# Side-chain changes in a minibinder against Nocardia immunity protein 51

The target is immunity protein 51 of a polymorphic toxin system from Nocardia.

Target sequence: MTDRETFAPLVFFEYDHKPGFYGLTLSDSHMVAAEPVFAEFGYYGNGYGWAGVARSATATLEAELFQRINFDAEAGSFVAFGQDPDALRQLGTLLRDALRDPAALRRLIAAGDPEWFD

Starting binder sequence: SKSIKEYLLLMIRLALVGAMKKDPKTNHMSAEEAFEILKPMDEKELKDFVENNPELKKDKEVQSAIRIYKRYLEV

All structures and binding outcomes here are computed predictions, not measurements.

## Helix 5 and the target's acidic loops

The first step is R71E, and its predicted effect is reduced target engagement relative to the starting design. The binder's Arg71 forms salt bridges with the target's Asp72 and Glu74 and hydrogen bonds to its Ser77. The variant cannot be placed reliably, but glutamate probably turns attraction to those acids into repulsion.

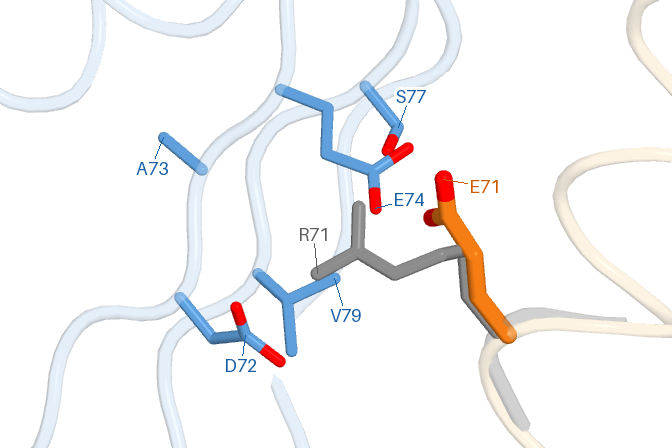
R71E overlaid on the earlier pose, with the old side chain gray, the new one orange, and target Asp72, Glu74 and Ser77 blue. The close-ups each come from a single predicted structure, whose polar contacts are dashed; some don't hold up in repeat predictions, and the text doesn't count them.

With R67M in place, the binder is expected to bind less well. Its Arg67 pairs with the target's Asp28 and hydrogen bonds to the backbone of target Gly76. Methionine can do neither, which may explain the loss, although its own position is uncertain.

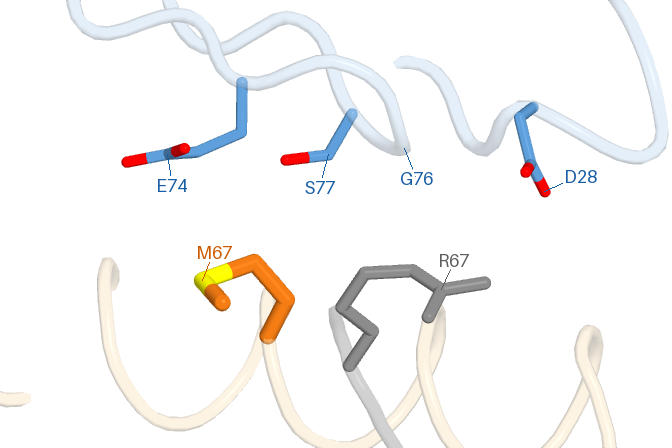
R67M beside target Asp28, Glu74 and Gly76.

Predicted binding strength for R71H is far higher, and this variant replaces the start as the running best. The binder's His71 gives up arginine's salt bridges but hydrogen bonds to the target's Tyr15 and Asp72, keeps touching its Val79, and adds packing against its Tyr15 and Phe81. A compact polar ring seems to suit this partly aromatic site better than either charged side chain. Elsewhere, binder Ile4 gains contacts with target Tyr15 and Asp16, while target Asp28 loses its bonds to binder Ser64 and Arg67 and meets binder Lys60.

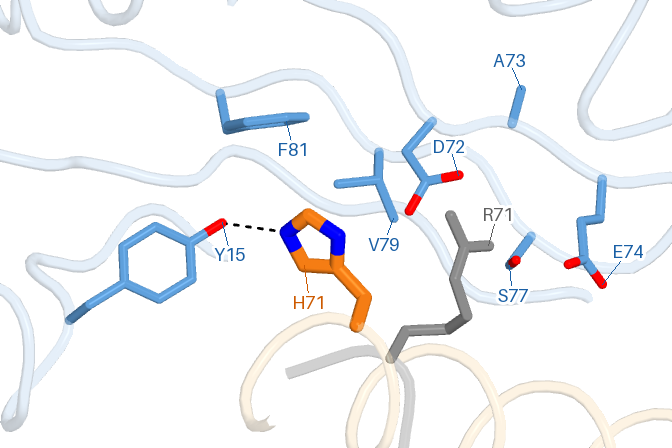
R71H among target Tyr15, Asp72, Val79 and Phe81.

## The binder's interface tyrosines

The computed verdict on Y72F is greatly reduced binding. The binder's Tyr72 rests against the target's Tyr15 and His17 and hydrogen bonds to its Asp16 and His17. No dependable pose emerges for the variant, but phenylalanine lacks only the hydroxyl, so that group's bonds are probably important.

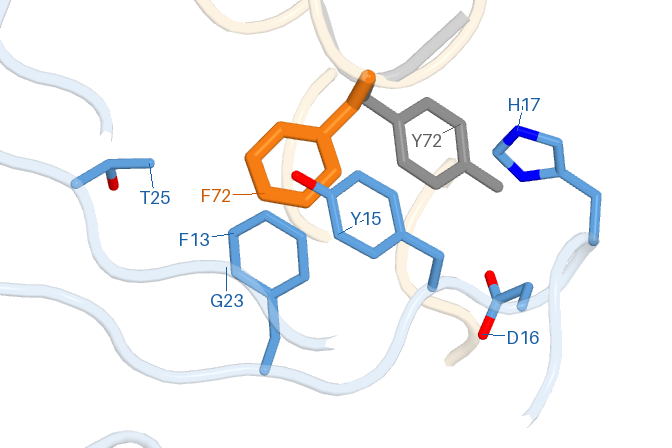
Y72F overlaid on the earlier pose, near target Tyr15, Asp16 and His17.

Relative to the running best, Y7K greatly weakens the modelled association. The binder's Tyr7, in helix 1, lies against the target's Arg4 and Val11. Lysine's contacts are unresolved, but trading a broad ring for a positive charge near an arginine plausibly costs packing and adds repulsion.

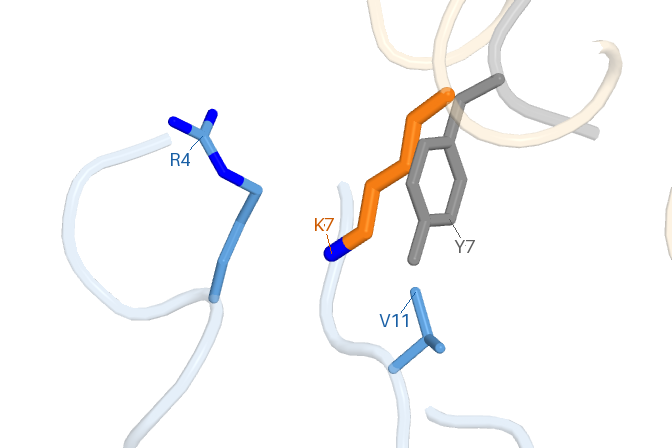
Y7K beside target Arg4 and Val11.

## The target's Ser27 to Ser29 patch and the binder's two ends

The predicted effect of E61Y is much poorer target engagement. The binder's Glu61, in helix 5, hydrogen bonds to the target's Ser27 and Ser29 side chains and to its backbone at Asp28 and Ser29. Tyrosine only leans against the latter two residues. Losing this network apparently outweighs any relief from removing a negative charge near target Asp28.

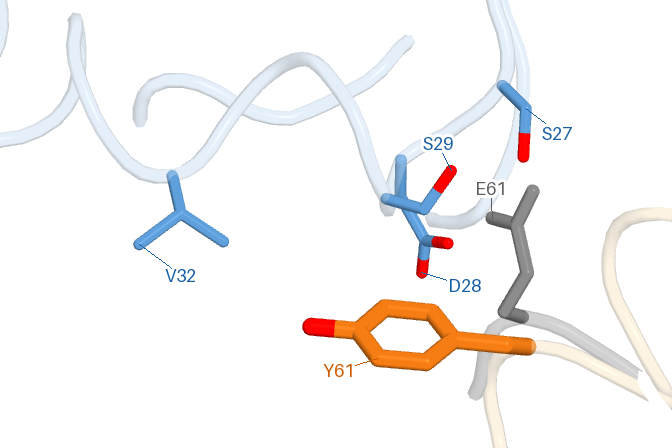
E61Y near target Ser27, Asp28, Ser29 and Val32.

With E61V in place, the binder is expected to bind far worse. Valine touches the target's Ser29 but makes none of glutamate's hydrogen bonds. As in the previous step, binder Ser64 picks up a bond to target Ser27 without rescuing the design. Since small and large replacements both suffer, missing polar bonds are a likelier cause than bulk.

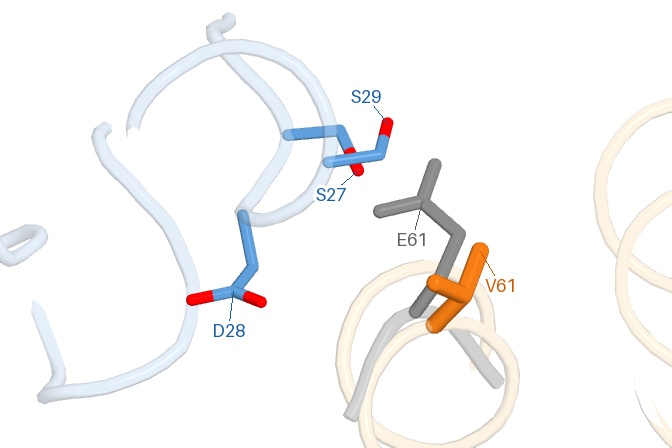
E61V beside target Ser27, Asp28 and Ser29.

Computed binding strength for I4H is far lower than for the running best. The binder's Ile4 nestles among the target's Arg4, Phe13, Tyr15 and Asp16. Histidine's rigid ring may fit this space poorly, though without a trustworthy pose that remains a guess.

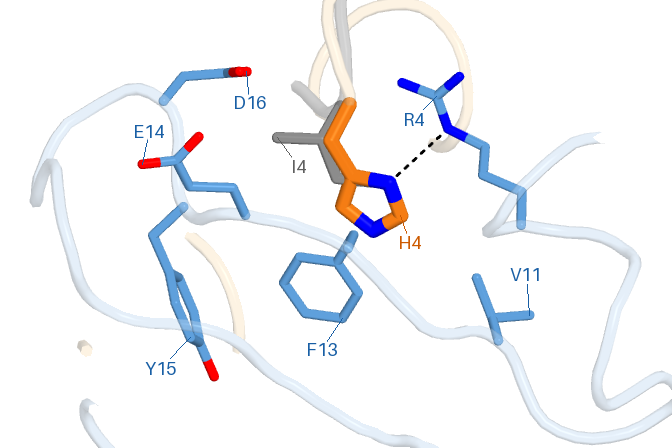
I4H among target Arg4, Phe13, Tyr15 and Asp16.

The predicted verdict on V75I is essentially unchanged binding, so valine stays. At the binder's C-terminus, both residues contact the target's Tyr15 and Phe81. Isoleucine exchanges a backbone hydrogen bond to target Lys18 for packing against it, apparently an even trade.

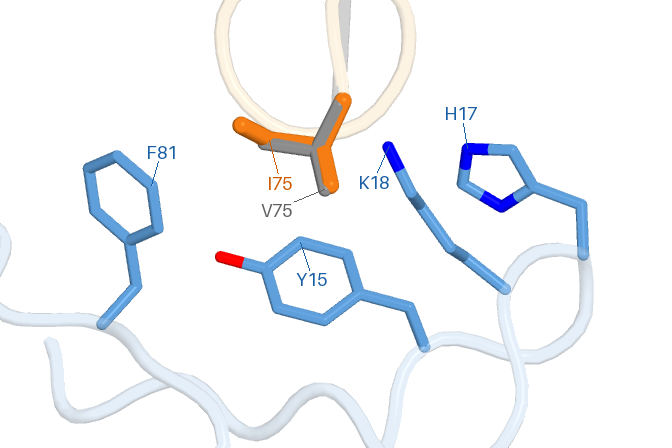
V75I beside target Tyr15, Lys18 and Phe81.

Relative to the running best, E61Q weakens the predicted association. Glutamine still hydrogen bonds to the target's Asp28 and Ser29, but loses the bonds to its Ser27 and its Asp28 backbone. Keeping part of the network may explain why this mutation costs less than tyrosine or valine. An amide has only one accepting oxygen, whereas a carboxylate has two.

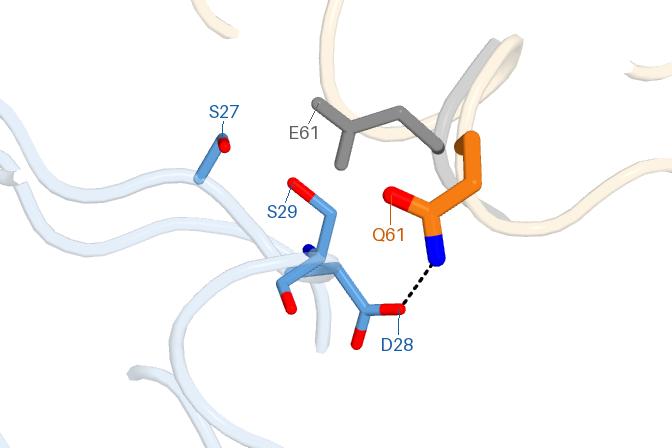
E61Q beside target Ser27, Asp28 and Ser29.

## Along the target's strands and neighboring loops

The modelled effect of I4T is improved target engagement, and the mutation joins R71H in the running best. The binder's Thr4 packs less widely than isoleucine, but retains the contact with target Phe13 and the backbone bond to target Asp16. It also hydrogen bonds to the backbone of target Glu14, suggesting that a small hydroxyl-bearing residue suits this strand.

Nearby, binder Ser3 and Tyr7 gain bonds to target Arg4 and Glu5 respectively, and binder Leu8 meets target Phe13. These may share the credit, even as binder Tyr72 loses a bond to target His17.

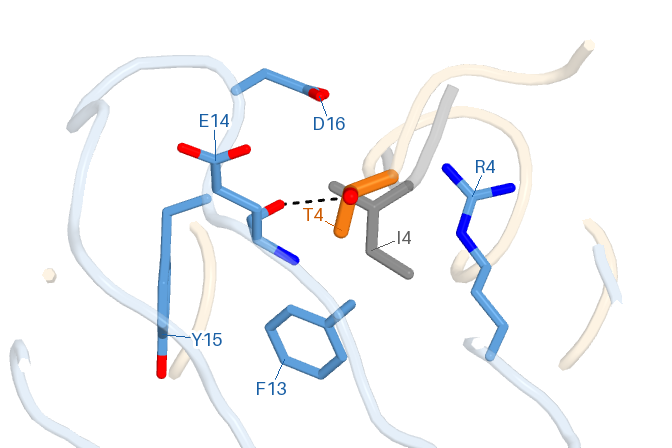
I4T among target Arg4, Phe13, Glu14 and Asp16.

With Y72K in place, the binder is predicted to bind far worse. Its Tyr72 now packs along the target's Tyr15, Asp16 and His17 and still hydrogen bonds to that aspartate. Lysine's placement is uncertain, but together with Y72F, this step suggests that the site needs both ring and hydroxyl.

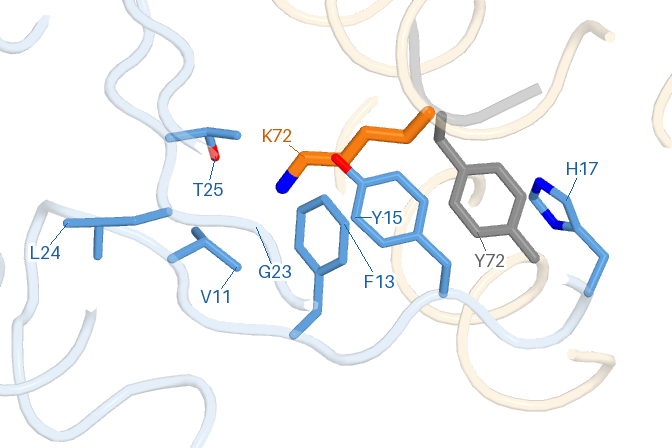
Y72K overlaid on the earlier pose, near target Phe13, Tyr15 and His17.

Expected binding strength for S3G is lower than for the running best. The binder's Ser3, just before helix 1, bonds through its backbone to the target's Arg4, whereas glycine only grazes the target. Glycine has the same backbone bonding groups, so its extra flexibility may be responsible. Binder Glu6 also comes close to the like-charged target Asp16.

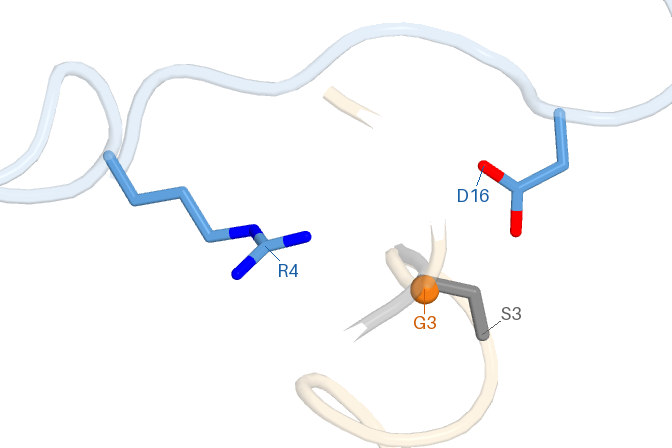
S3G near target Arg4 and Asp16.

The computed verdict on Y7R is reduced binding. Arginine gives up the binder tyrosine's contact with target Val11 and its bond to target Glu5, and sets a positive charge against target Arg4. It does gain a bond to the backbone of target Phe12, but as with lysine, the charge seems a poor substitute for the ring.

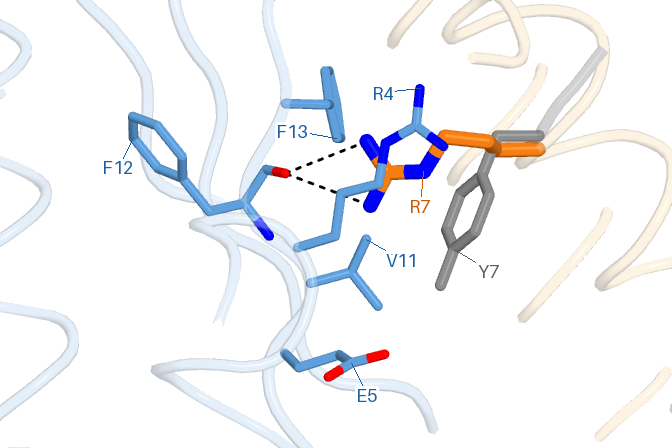
Y7R among target Arg4, Glu5, Val11 and Phe12.

Relative to the running best, I68L sharply weakens the modelled association. The binder's Ile68, in helix 5, sits on the target's Thr25, Ser27 and Ser77. Leucine keeps only the first of these and reaches target Phe13. Binder Leu8 loses its contact with that ring, and binder Glu61 loses its bonds to target Ser27 and the Asp28 backbone. Moving a side-chain branch thus appears to disturb contacts on both helices.

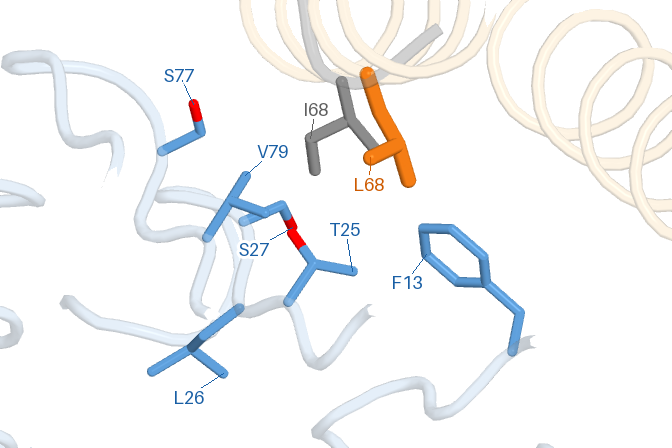
I68L among target Phe13, Thr25, Ser27 and Ser77.

The predicted effect of L8D is a large drop in target engagement. The binder's Leu8 makes a hydrophobic contact with the target's Phe13. The variant has no reliable pose, but aspartate would probably pay to shed water beside this ring with little in return.

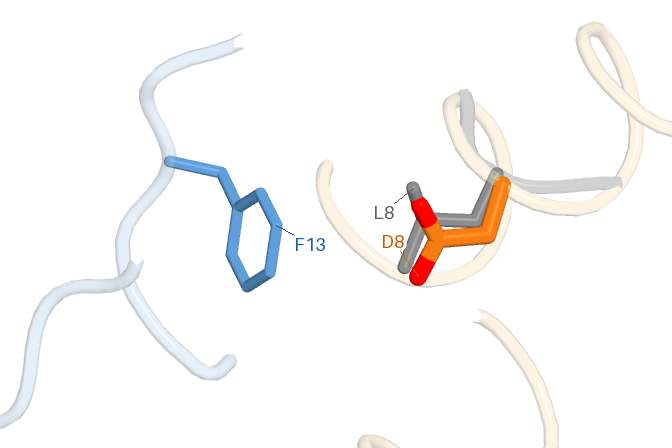
L8D overlaid on the earlier pose, beside target Phe13.

## Polar contacts around the target's Ser27 and Glu14

With A65Q in place, the binder is expected to bind better, and the mutation is carried into the running best. The binder's Ala65 has no steady contact with the target. Glutamine reaches from helix 5 to hydrogen bond with target Ser27, apparently extending the interface without sacrificing existing contacts.

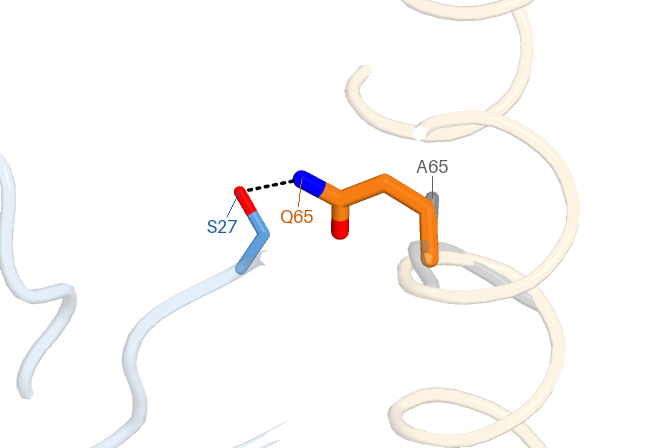
A65Q beside target Ser27.

Modelled binding strength for E61D is far lower than for the running best. Aspartate keeps the bonds to the target's Ser29 but loses those to its Ser27 and its Asp28 backbone. The charge is unchanged and the side chain is one carbon shorter, so reach seems to matter as well as chemistry.

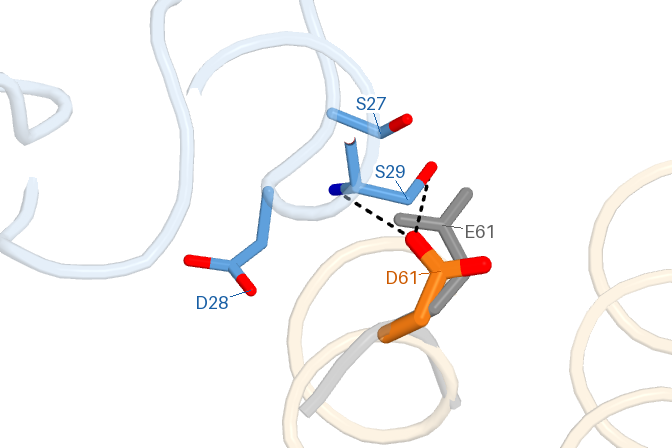
E61D beside target Ser27, Asp28 and Ser29.

The predicted verdict on T4S is about the same binding, and threonine stays. Both residues hydrogen bond to the target's Arg4 and its Glu14 backbone, touch its Phe13, and bond through their own backbone to its Asp16. The shared hydroxyl therefore appears more important than threonine's methyl group.

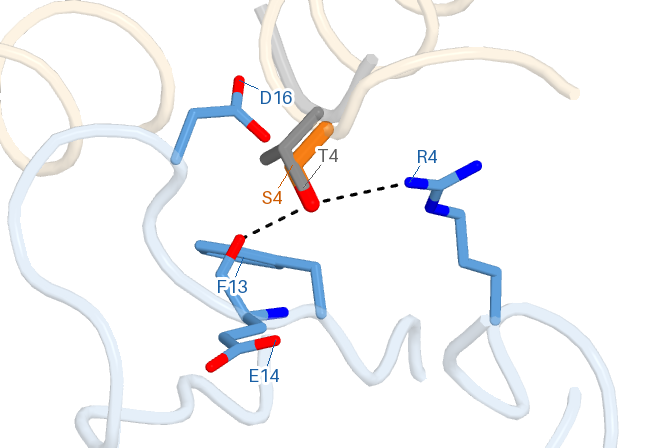
T4S among target Arg4, Phe13, Glu14 and Asp16.

## The whole interface

The best design in the series carries I4T, A65Q and R71H. It is predicted to bind far better than the start, with a confidently modelled interface.

Final binder sequence: SKSTKEYLLLMIRLALVGAMKKDPKTNHMSAEEAFEILKPMDEKELKDFVENNPELKKDKEVQSQIRIYKHYLEV

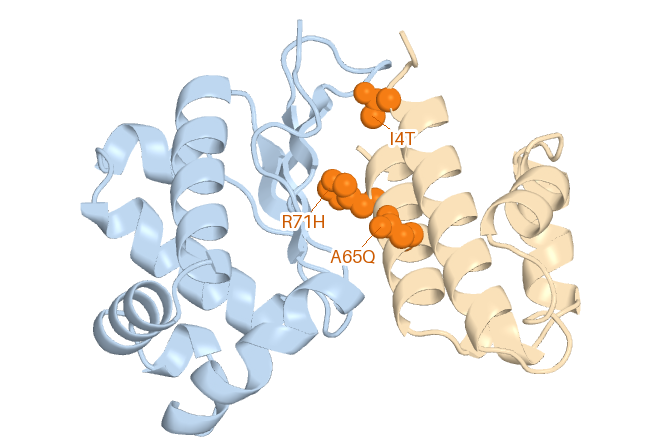
The final complex, with the target pale blue, the binder pale orange, and the I4T, A65Q and R71H side chains as orange spheres.

On the binder's helix 1, the predictions favor threonine or serine at position 4 to bond with the target's Glu14 backbone, tyrosine at 7 against its Arg4 and Val11, and hydrophobic leucine at 8 against its Phe13. Just before the helix, serine is preferred to glycine at 3.

On helix 5, they favor glutamate at 61 and glutamine at 65, both long enough to hydrogen bond with the target's Ser27. Position 67 prefers arginine, which in the final complex pairs with target Asp72 and Glu74, and position 68 prefers isoleucine's branching. Histidine at 71 and tyrosine at 72 combine ring packing with hydrogen bonds around target Tyr15, while the terminal position 75 accepts valine or isoleucine.

The predictions argue against histidine at binder position 4, positive charge at 7 or 72, and acids at 8 or 71. They also caution against seemingly conservative mutations that shorten or neutralize the binder's Glu61, move the branch of its Ile68, or remove the hydroxyl of its Tyr72.